# Nanobody design against a stress responsive A/B barrel domain

The target was a stress responsive A/B barrel domain from Proteinivoraceae. Its binding site was largely helical, with hydrophobic side chains bordered by charged ones. All structures and binding effects described here came from computational prediction, with no laboratory measurement behind them.

Target sequence: MIKHVVMFKLEEPTEENLKGAKELILAMFGKIEGLNSLEVGINVVESPRAYDLVLISTHENLEALKNYATHPVHLPVVEHMRKICKSIVSVDFEIE

Starting nanobody sequence: EVQLVESGGGLVQAGGSLRLSCVASGITISNRFLAWYRQPPGNERDWVATIFRGQPAYADSVKGRFTVSRDNAKNTLYLQMNSLEPEDTATYYCWDLKEDIWGQGTLVTVSS

The predicted pose of the binder on its target:
């Protein structure tokens, strides 16, 4: 199983914008085959290295992750996040 | 109860313009993640444009030619299509992410 972790730093990290981004990402759940779990968290600890929002998802394997990345539901969500973020970083790793 | 209805499609010559409308009922479109997709004849649906909280996004193939907008008072999503090309020929659908609801589509045919 693959765990996909994405951290977002918004250009304007207001409470409203963070809540809207969280809602948007969570709305993909149940609409993409092979997306086993989806979790979104808003950062509550300020520090120089902190990001604003995290996406955590699980996928059956690398093929499922690739299908997620190119899925028609995911594409417009990713494009929106790219527009509102100044930084996006990710880690993908195997879990048992 | 929830319904999206597209209109404004038709036959247009290459280089021409069309404005598509998507009227929503059973939902309020303000602050919704709304998108336009298109399905060329014999092909799969492709994403065209998205609007969320006043922030539009576009597929590379339509950037600079298409503009998505909405009128919250009329509960309507628009797609202004300029500089149309024959490859833009498709059935155009609007879509609401939250309800996962599609309209029935409006056909756009671009002739040379």
């Amino acid at each position: 199983m693959i765990k996909h972790v994405v951290m977002f730093k918004l250009e304007e990290p207001t409470e409203e914008n963070l809540k809207g981004a969280k809602e948007l990402i969570l709305a993909m759940f149940g609409k993409i085959e092979g997306l086993n779990s989806l979790e979104v968290g808003i950062n509550v600890v300020e520090s120089p290295r902190a990001y604003d929002l995290v996406l955590i998802s699980t996928h059956e394997n690398l093929e499922a992750l690739k299908n997620y990345a190119t899925h028609p539901v995911h594409l417009p969500v990713v494009e929106h996040m790219r527009k509102i973020c100044k930084s996006i970083v990710s880690v993908d790793f195997e879990i048992e | 109860e929830v319904q999206l209805v597209e209109s404004g499609g038709g036959l247009v010559q290459a280089g021409g313009s069309l404005r598509l409308s998507c009227v929503a009922s059973g939902i309020t479109i303000s602050n919704r993640f709304l998108a336009w997709y298109r399905q060329p004849p014999g092909n799969e649906r492709d994403w065209v444009a998205t609007i969320f909280r006043g922030q539009p996004a576009y597929a590379d193939s339509v950037k600079g030619r298409f503009t998505v907008s909405r009128d919250n008072a009329k509960n309507t999503l628009y797609l202004q299509m300029n500089s149309l090309e024959p490859e833009d020929t498709a059935t155009y659908y609007c879509w609401d992410l939250k309800e996962d609801i599609w309209g029935q589509g409006t056909l756009v045919t671009v002739s040379s």

Numbering runs sequentially along each chain, without an antibody numbering scheme. In the starting model, the nanobody's F33 lay against target L24, P76, V77 and H80. CDR2 reached target L24, E79, H80 and K83, while CDR3 met A27, K31 and V73. From the framework, W47 rested on target P76 and E79, and Y37 hydrogen-bonded to the backbone of P72. Each round mutated the nanobody and was compared with the working design, the best one up to that point.

## Round 1: F33R+P56A

F33R+P56A gave a large predicted loss, and the variant could not be placed reliably on the target. In CDR1, F33 had covered target L24, P76, V77 and H80, a mostly nonpolar patch where arginine's charge would be costly to bury. In CDR2, P56 had made a backbone hydrogen bond to target K83. The two effects could not be separated.

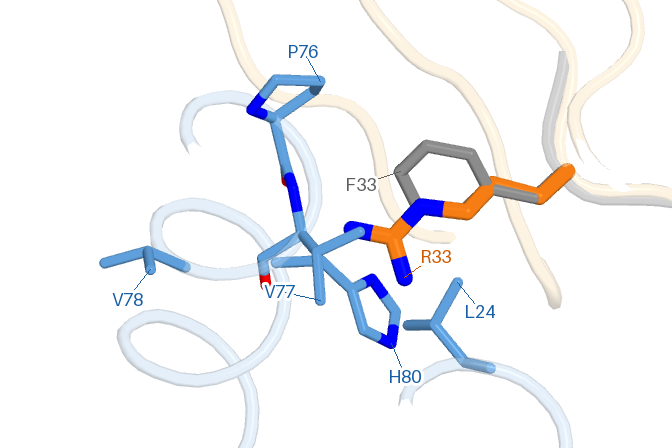
F33R near target L24, P76, V77 and H80, with the variant laid onto the earlier pose (old side chain gray, new one orange, target residues blue). These views use one predicted model apiece and draw its polar contacts as dashes; the text goes by what most predictions agree on, which may be fewer bonds.

## Round 2: Q55N+A57V

With Q55N+A57V in CDR2, predicted binding was improved. N55 kept the contact with target H80 and added K83, while V57 touched H80 and K83 as well as E79, which alanine had already reached. Valine's extra methyl groups plausibly filled space along this helix, though neither mutation was tested alone. Both entered the working design.

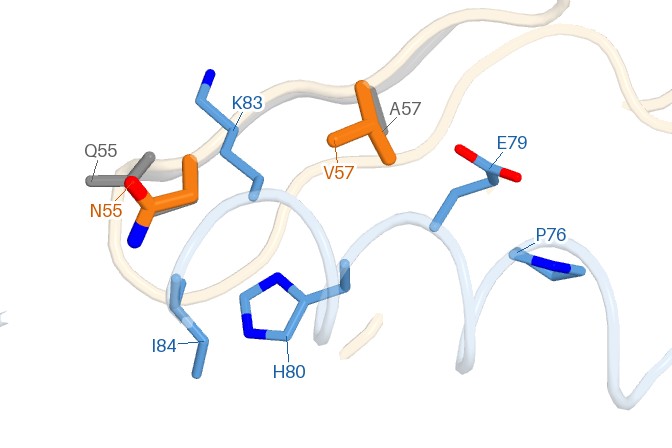
Q55N+A57V beside target E79, H80 and K83.

## Round 3: F33Y+R53H

Predicted affinity fell sharply with F33Y+R53H, and no dependable binding arrangement emerged. Tyrosine added a hydroxyl to the ring that had lain against target L24 and V77. In CDR2, the shorter, mostly neutral histidine replaced an arginine that had formed a salt bridge with target E16. Either could have been responsible.

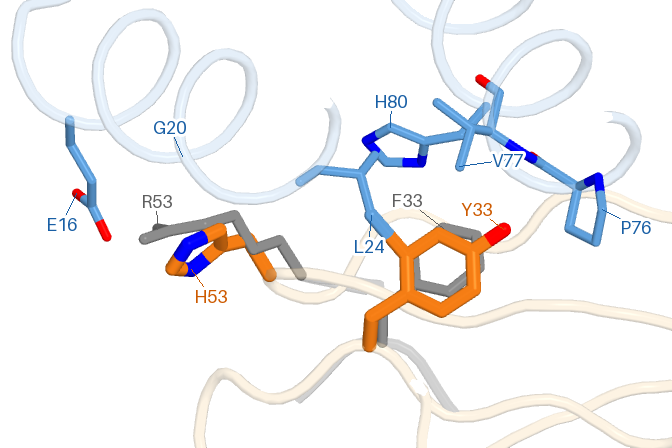
F33Y+R53H with target E16, G20, L24, P76, V77 and H80.

## Round 4: F33Y

F33Y alone had a strongly negative predicted effect, again leaving the pose uncertain. It was therefore sufficient to account for the previous result. The patch formed by target L24, P76, V77 and H80 may have offered neither room nor a hydrogen-bonding partner for the hydroxyl.

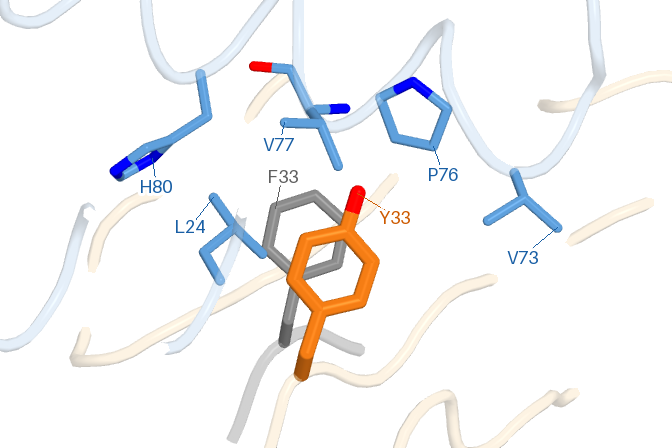
F33Y among target L24, V73, P76, V77 and H80.

## Round 5: F33T+K98R

F33T+K98R was predicted to impair binding severely, and the model settled on no trustworthy complex. Threonine, small and partly polar, could hardly cover the area phenylalanine had. K98 in CDR3 had only grazed target K31, and arginine preserved its charge, so position 33 was the likelier, though unproven, cause.

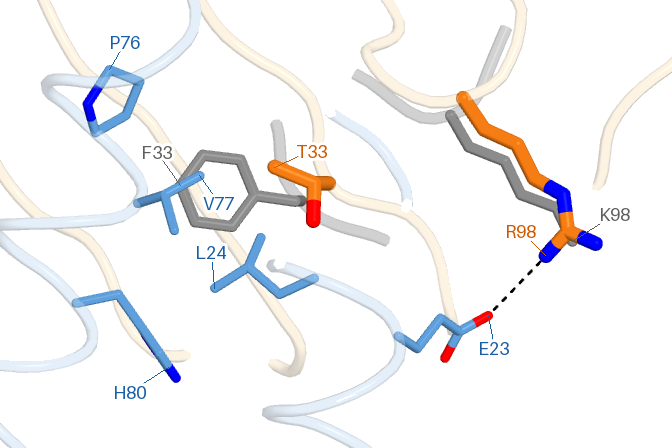
F33T+K98R with target E23, L24, P76, V77 and H80.

## Round 6: V57I+L97I

V57I+L97I produced a large predicted loss. I57 still touched target E79 and H80 but no longer K83. In CDR3, I97 retained leucine's contacts with target A27 and K31 and gained a backbone hydrogen bond to K31. Elsewhere, the nanobody's F33 and N55 both came away from target H80. Extra bulk at 57 or altered branching at 97 may have shifted the binder, at a cost the new bond did not repay.

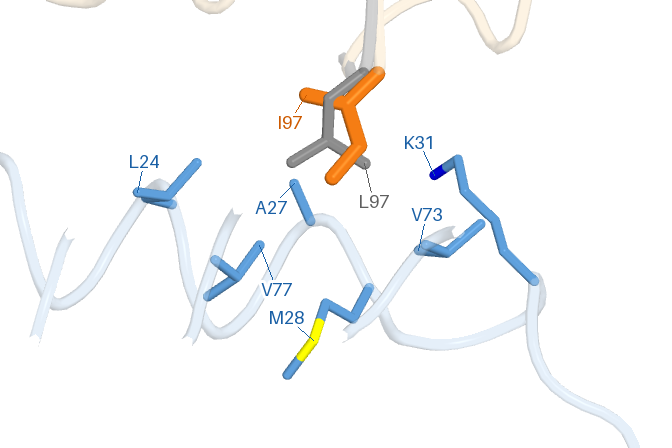
L97I near target A27, K31 and V73.

## Round 7: F52Y

Predicted affinity rose with F52Y in CDR2. The ring stayed against target G20, L24 and H80, and the residue gained a hydrogen bond to the backbone of G20. Glycine leaves its backbone accessible, so the added hydroxyl probably found a partner here. That apparently outweighed the loss of the contacts from N55 to target K83 and from L97 to target K31. Y52 joined the working design.

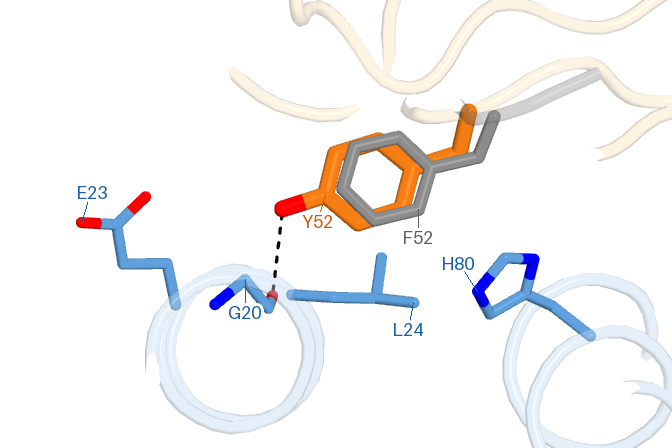
F52Y beside target G20, E23, L24 and H80.

## Round 8: Y52I+L97V

For Y52I+L97V, predicted binding was greatly reduced and the nanobody's placement was doubtful. Isoleucine lacked both the flat ring that had met target L24 and H80 and the hydroxyl available to G20. Valine shortened the side chain that had touched target A27. This pair did not reveal which mattered more.

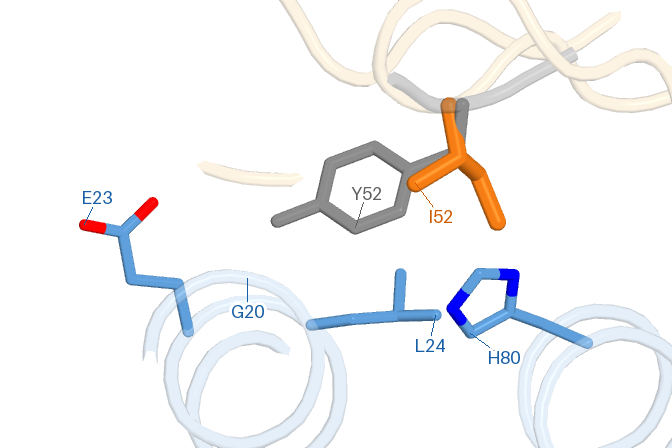
Y52I near target G20, E23, L24 and H80.

## Round 9: Y52Q

The predicted effect of Y52Q was strongly negative, with no credible pose. Glutamine can form hydrogen bonds but has no broad nonpolar face for target L24 and H80. Since phenylalanine had supported a defined interface without the bond to G20, the ring appeared to be the main requirement.

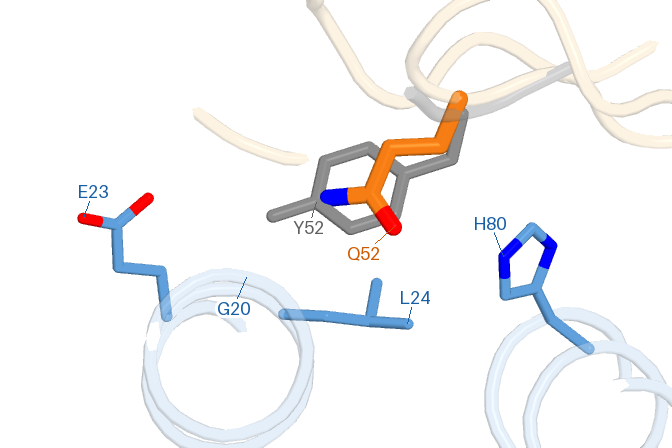
Y52Q with target G20, E23, L24 and H80.

## Round 10: F33V

F33V caused a steep fall in predicted affinity, and the binding geometry was left unresolved. Valine is nonpolar but probably too small to span target L24, P76, V77 and H80. Hydrophobicity alone did not seem enough at this position.

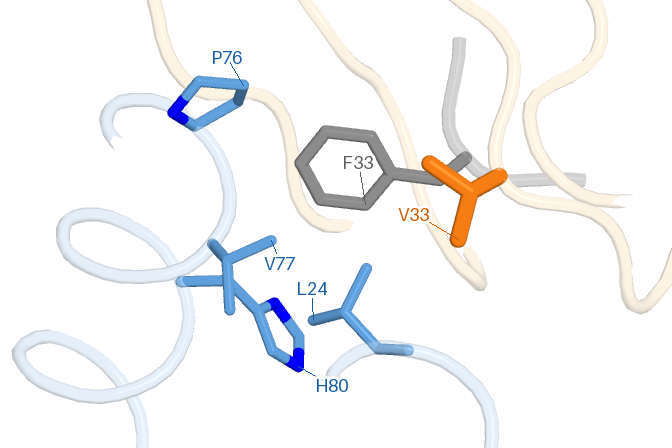
F33V facing target L24, P76, V77 and H80.

## Round 11: Y52K+D100Q

Y52K+D100Q brought a large predicted loss and no convincing complex. Lysine replaced the ring beside target L24 and H80 with a flexible, charged chain. In CDR3, glutamine removed a negative charge that had lain against target K31. Losing the ring was a plausible cause, but D100Q may have contributed.

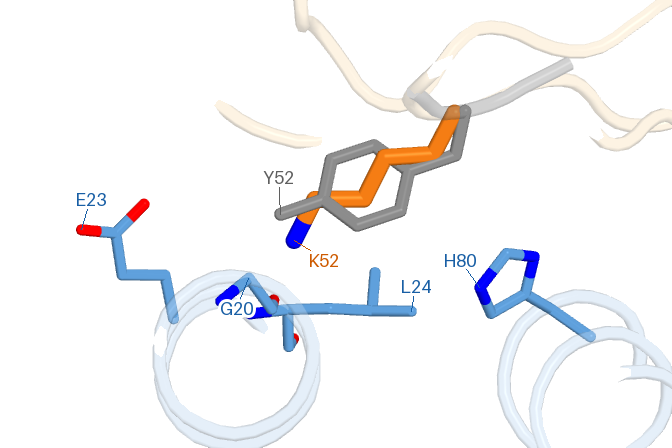
Y52K near target G20, E23, L24 and H80, with the variant laid onto the earlier pose.

## Round 12: F33S+V57T

Predicted binding was much reduced by F33S+V57T, and the variant's position on the target was uncertain. Serine removed nearly all of the side chain that had covered the patch around target L24. Threonine kept valine's shape but put a hydroxyl where V57 had met target E79, H80 and K83. Given the earlier results at 33, this said little about T57 itself.

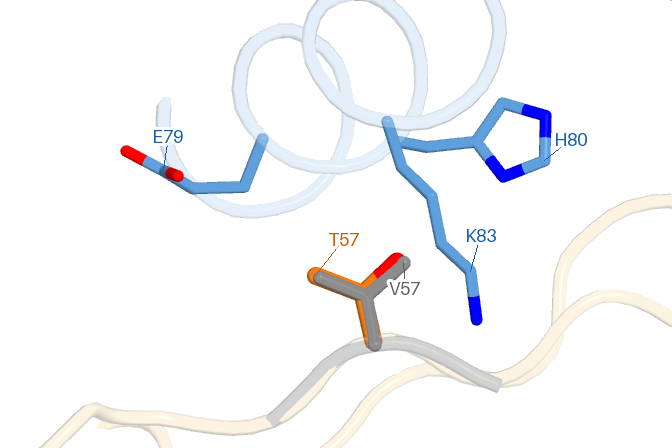
V57T beside target E79, H80 and K83, with the variant laid onto the earlier pose.

## Round 13: F33L+L97Y

F33L+L97Y was predicted to impair binding heavily, without yielding a reliable pose. Leucine kept position 33 hydrophobic but gave up the flat ring against target P76 and H80. Tyrosine may have crowded the space by target A27 that L97 had occupied. Neither explanation was tested separately.

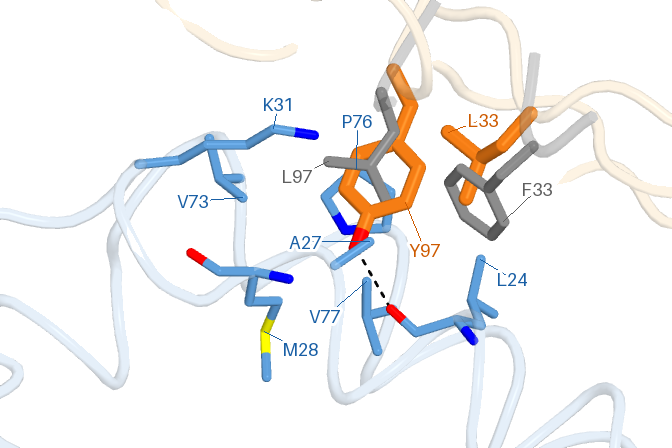
F33L+L97Y with target L24, A27, K31, P76 and V77.

## Round 14: P56Q+E99D

P56Q+E99D gave a predicted gain. Q56 kept the backbone hydrogen bond to target K83, and position 99 in CDR3 had no persistent target contact before or after. The contacts therefore did not explain the gain, although replacing proline might have relaxed CDR2. Both mutations were carried into the working design.

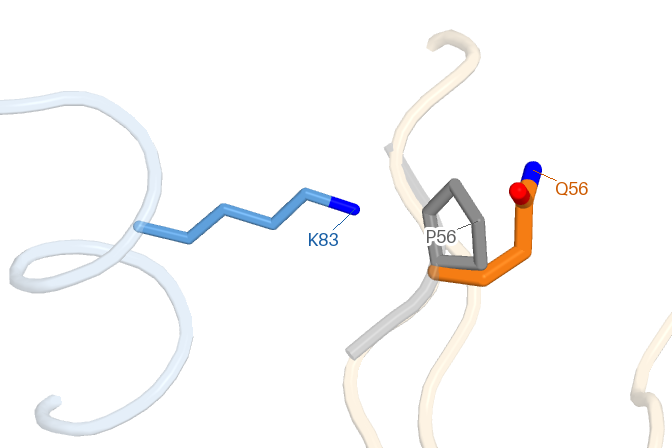
P56Q next to target K83.

## Round 15: R53Y

With R53Y, predicted affinity fell markedly and no well-defined complex was found. R53 had formed salt bridges with target E16 and E23 and lain against G20. Tyrosine removed the charge and introduced a rigid ring that may have fitted poorly at this acidic edge.

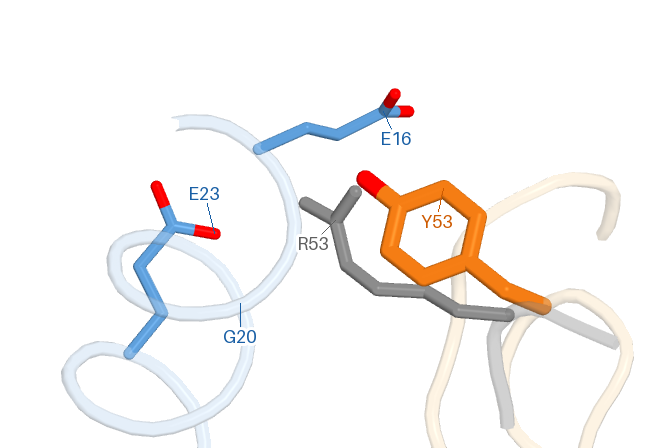
R53Y near target E16, G20 and E23, with the variant laid onto the earlier pose.

## Round 16: R53Q

R53Q left predicted binding essentially unchanged. Glutamine gave up the salt bridges and only brushed target E16, N17, G20 and A21. The charge thus seemed dispensable, perhaps because water competes with exposed ion pairs, and tyrosine's penalty more likely came from its bulk or shape. The working design kept R53.

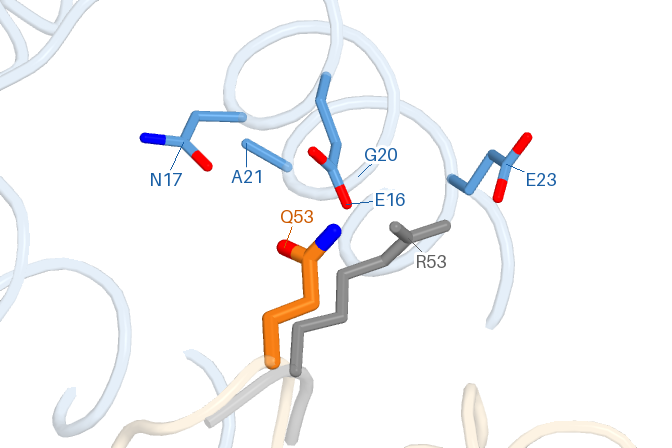
R53Q with target E16, N17, G20, A21 and E23.

## Round 17: L97V

L97V alone had a strongly negative predicted effect, and the nanobody could not be positioned with confidence. Leucine had touched target A27, which the shorter valine may not have reached. Branching next to the backbone, shared with isoleucine, might also have disturbed CDR3. This mutation was enough to account for the loss in round 8, leaving Y52I's own effect unknown.

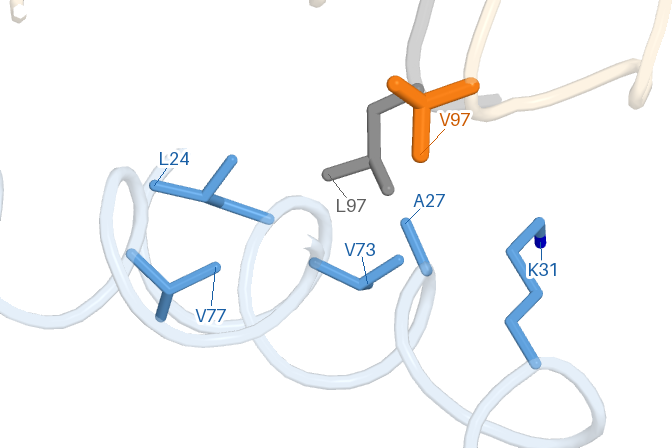
L97V near target L24, A27, K31, V73 and V77.

## The resulting design

The best design came from round 14 and carried F52Y+Q55N+P56Q+A57V+E99D. Its predicted binding was greatly improved over the start, although the modelled interface was only moderately confident.

Final nanobody sequence: EVQLVESGGGLVQAGGSLRLSCVASGITISNRFLAWYRQPPGNERDWVATIYRGNQVYADSVKGRFTVSRDNAKNTLYLQMNSLEPEDTATYYCWDLKDDIWGQGTLVTVSS

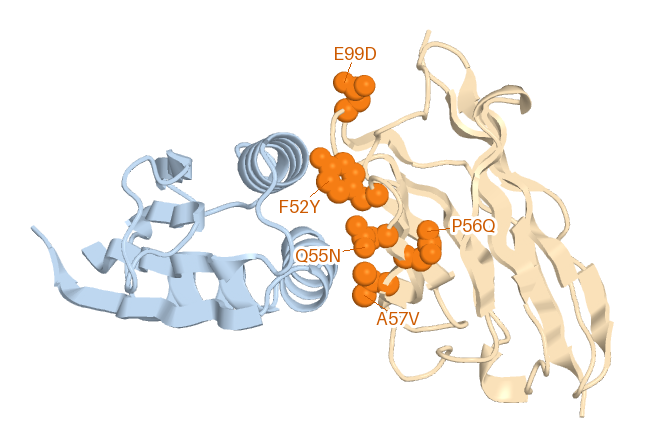
The whole final complex, with the target pale blue, the nanobody pale orange and side chains that differ from the start as orange spheres.

## What this target wants from a binder

The predictions favored a pair of aromatic rings around target L24 and H80. Phenylalanine at nanobody position 33 also covered P76 and V77, and every variant replacing it fared far worse, including tyrosine and valine on their own. At 52, tyrosine was preferred, probably for combining a ring with a hydrogen bond to the G20 backbone. Nonaromatic residues are best avoided at both positions.

Beside this core, the models favored leucine at 97 against target A27, with valine clearly unfavorable. The combination of N55 and V57 suited the helix bearing target E79, H80 and K83. Q56 with D99 was also favored, for reasons the contacts did not show. Position 53 accepted a flexible polar side chain, arginine or glutamine, but not tyrosine.

The nanobody's Y37, W47, T50 and W95 met the target stretch from P72 to E79 but were never varied, so their preferences remain unknown. K98 and D100, beside target K31, were changed only alongside core residues. Overall, the predictions favored keeping F33, L97 and a ring at 52 while refining the CDR2 residues around them.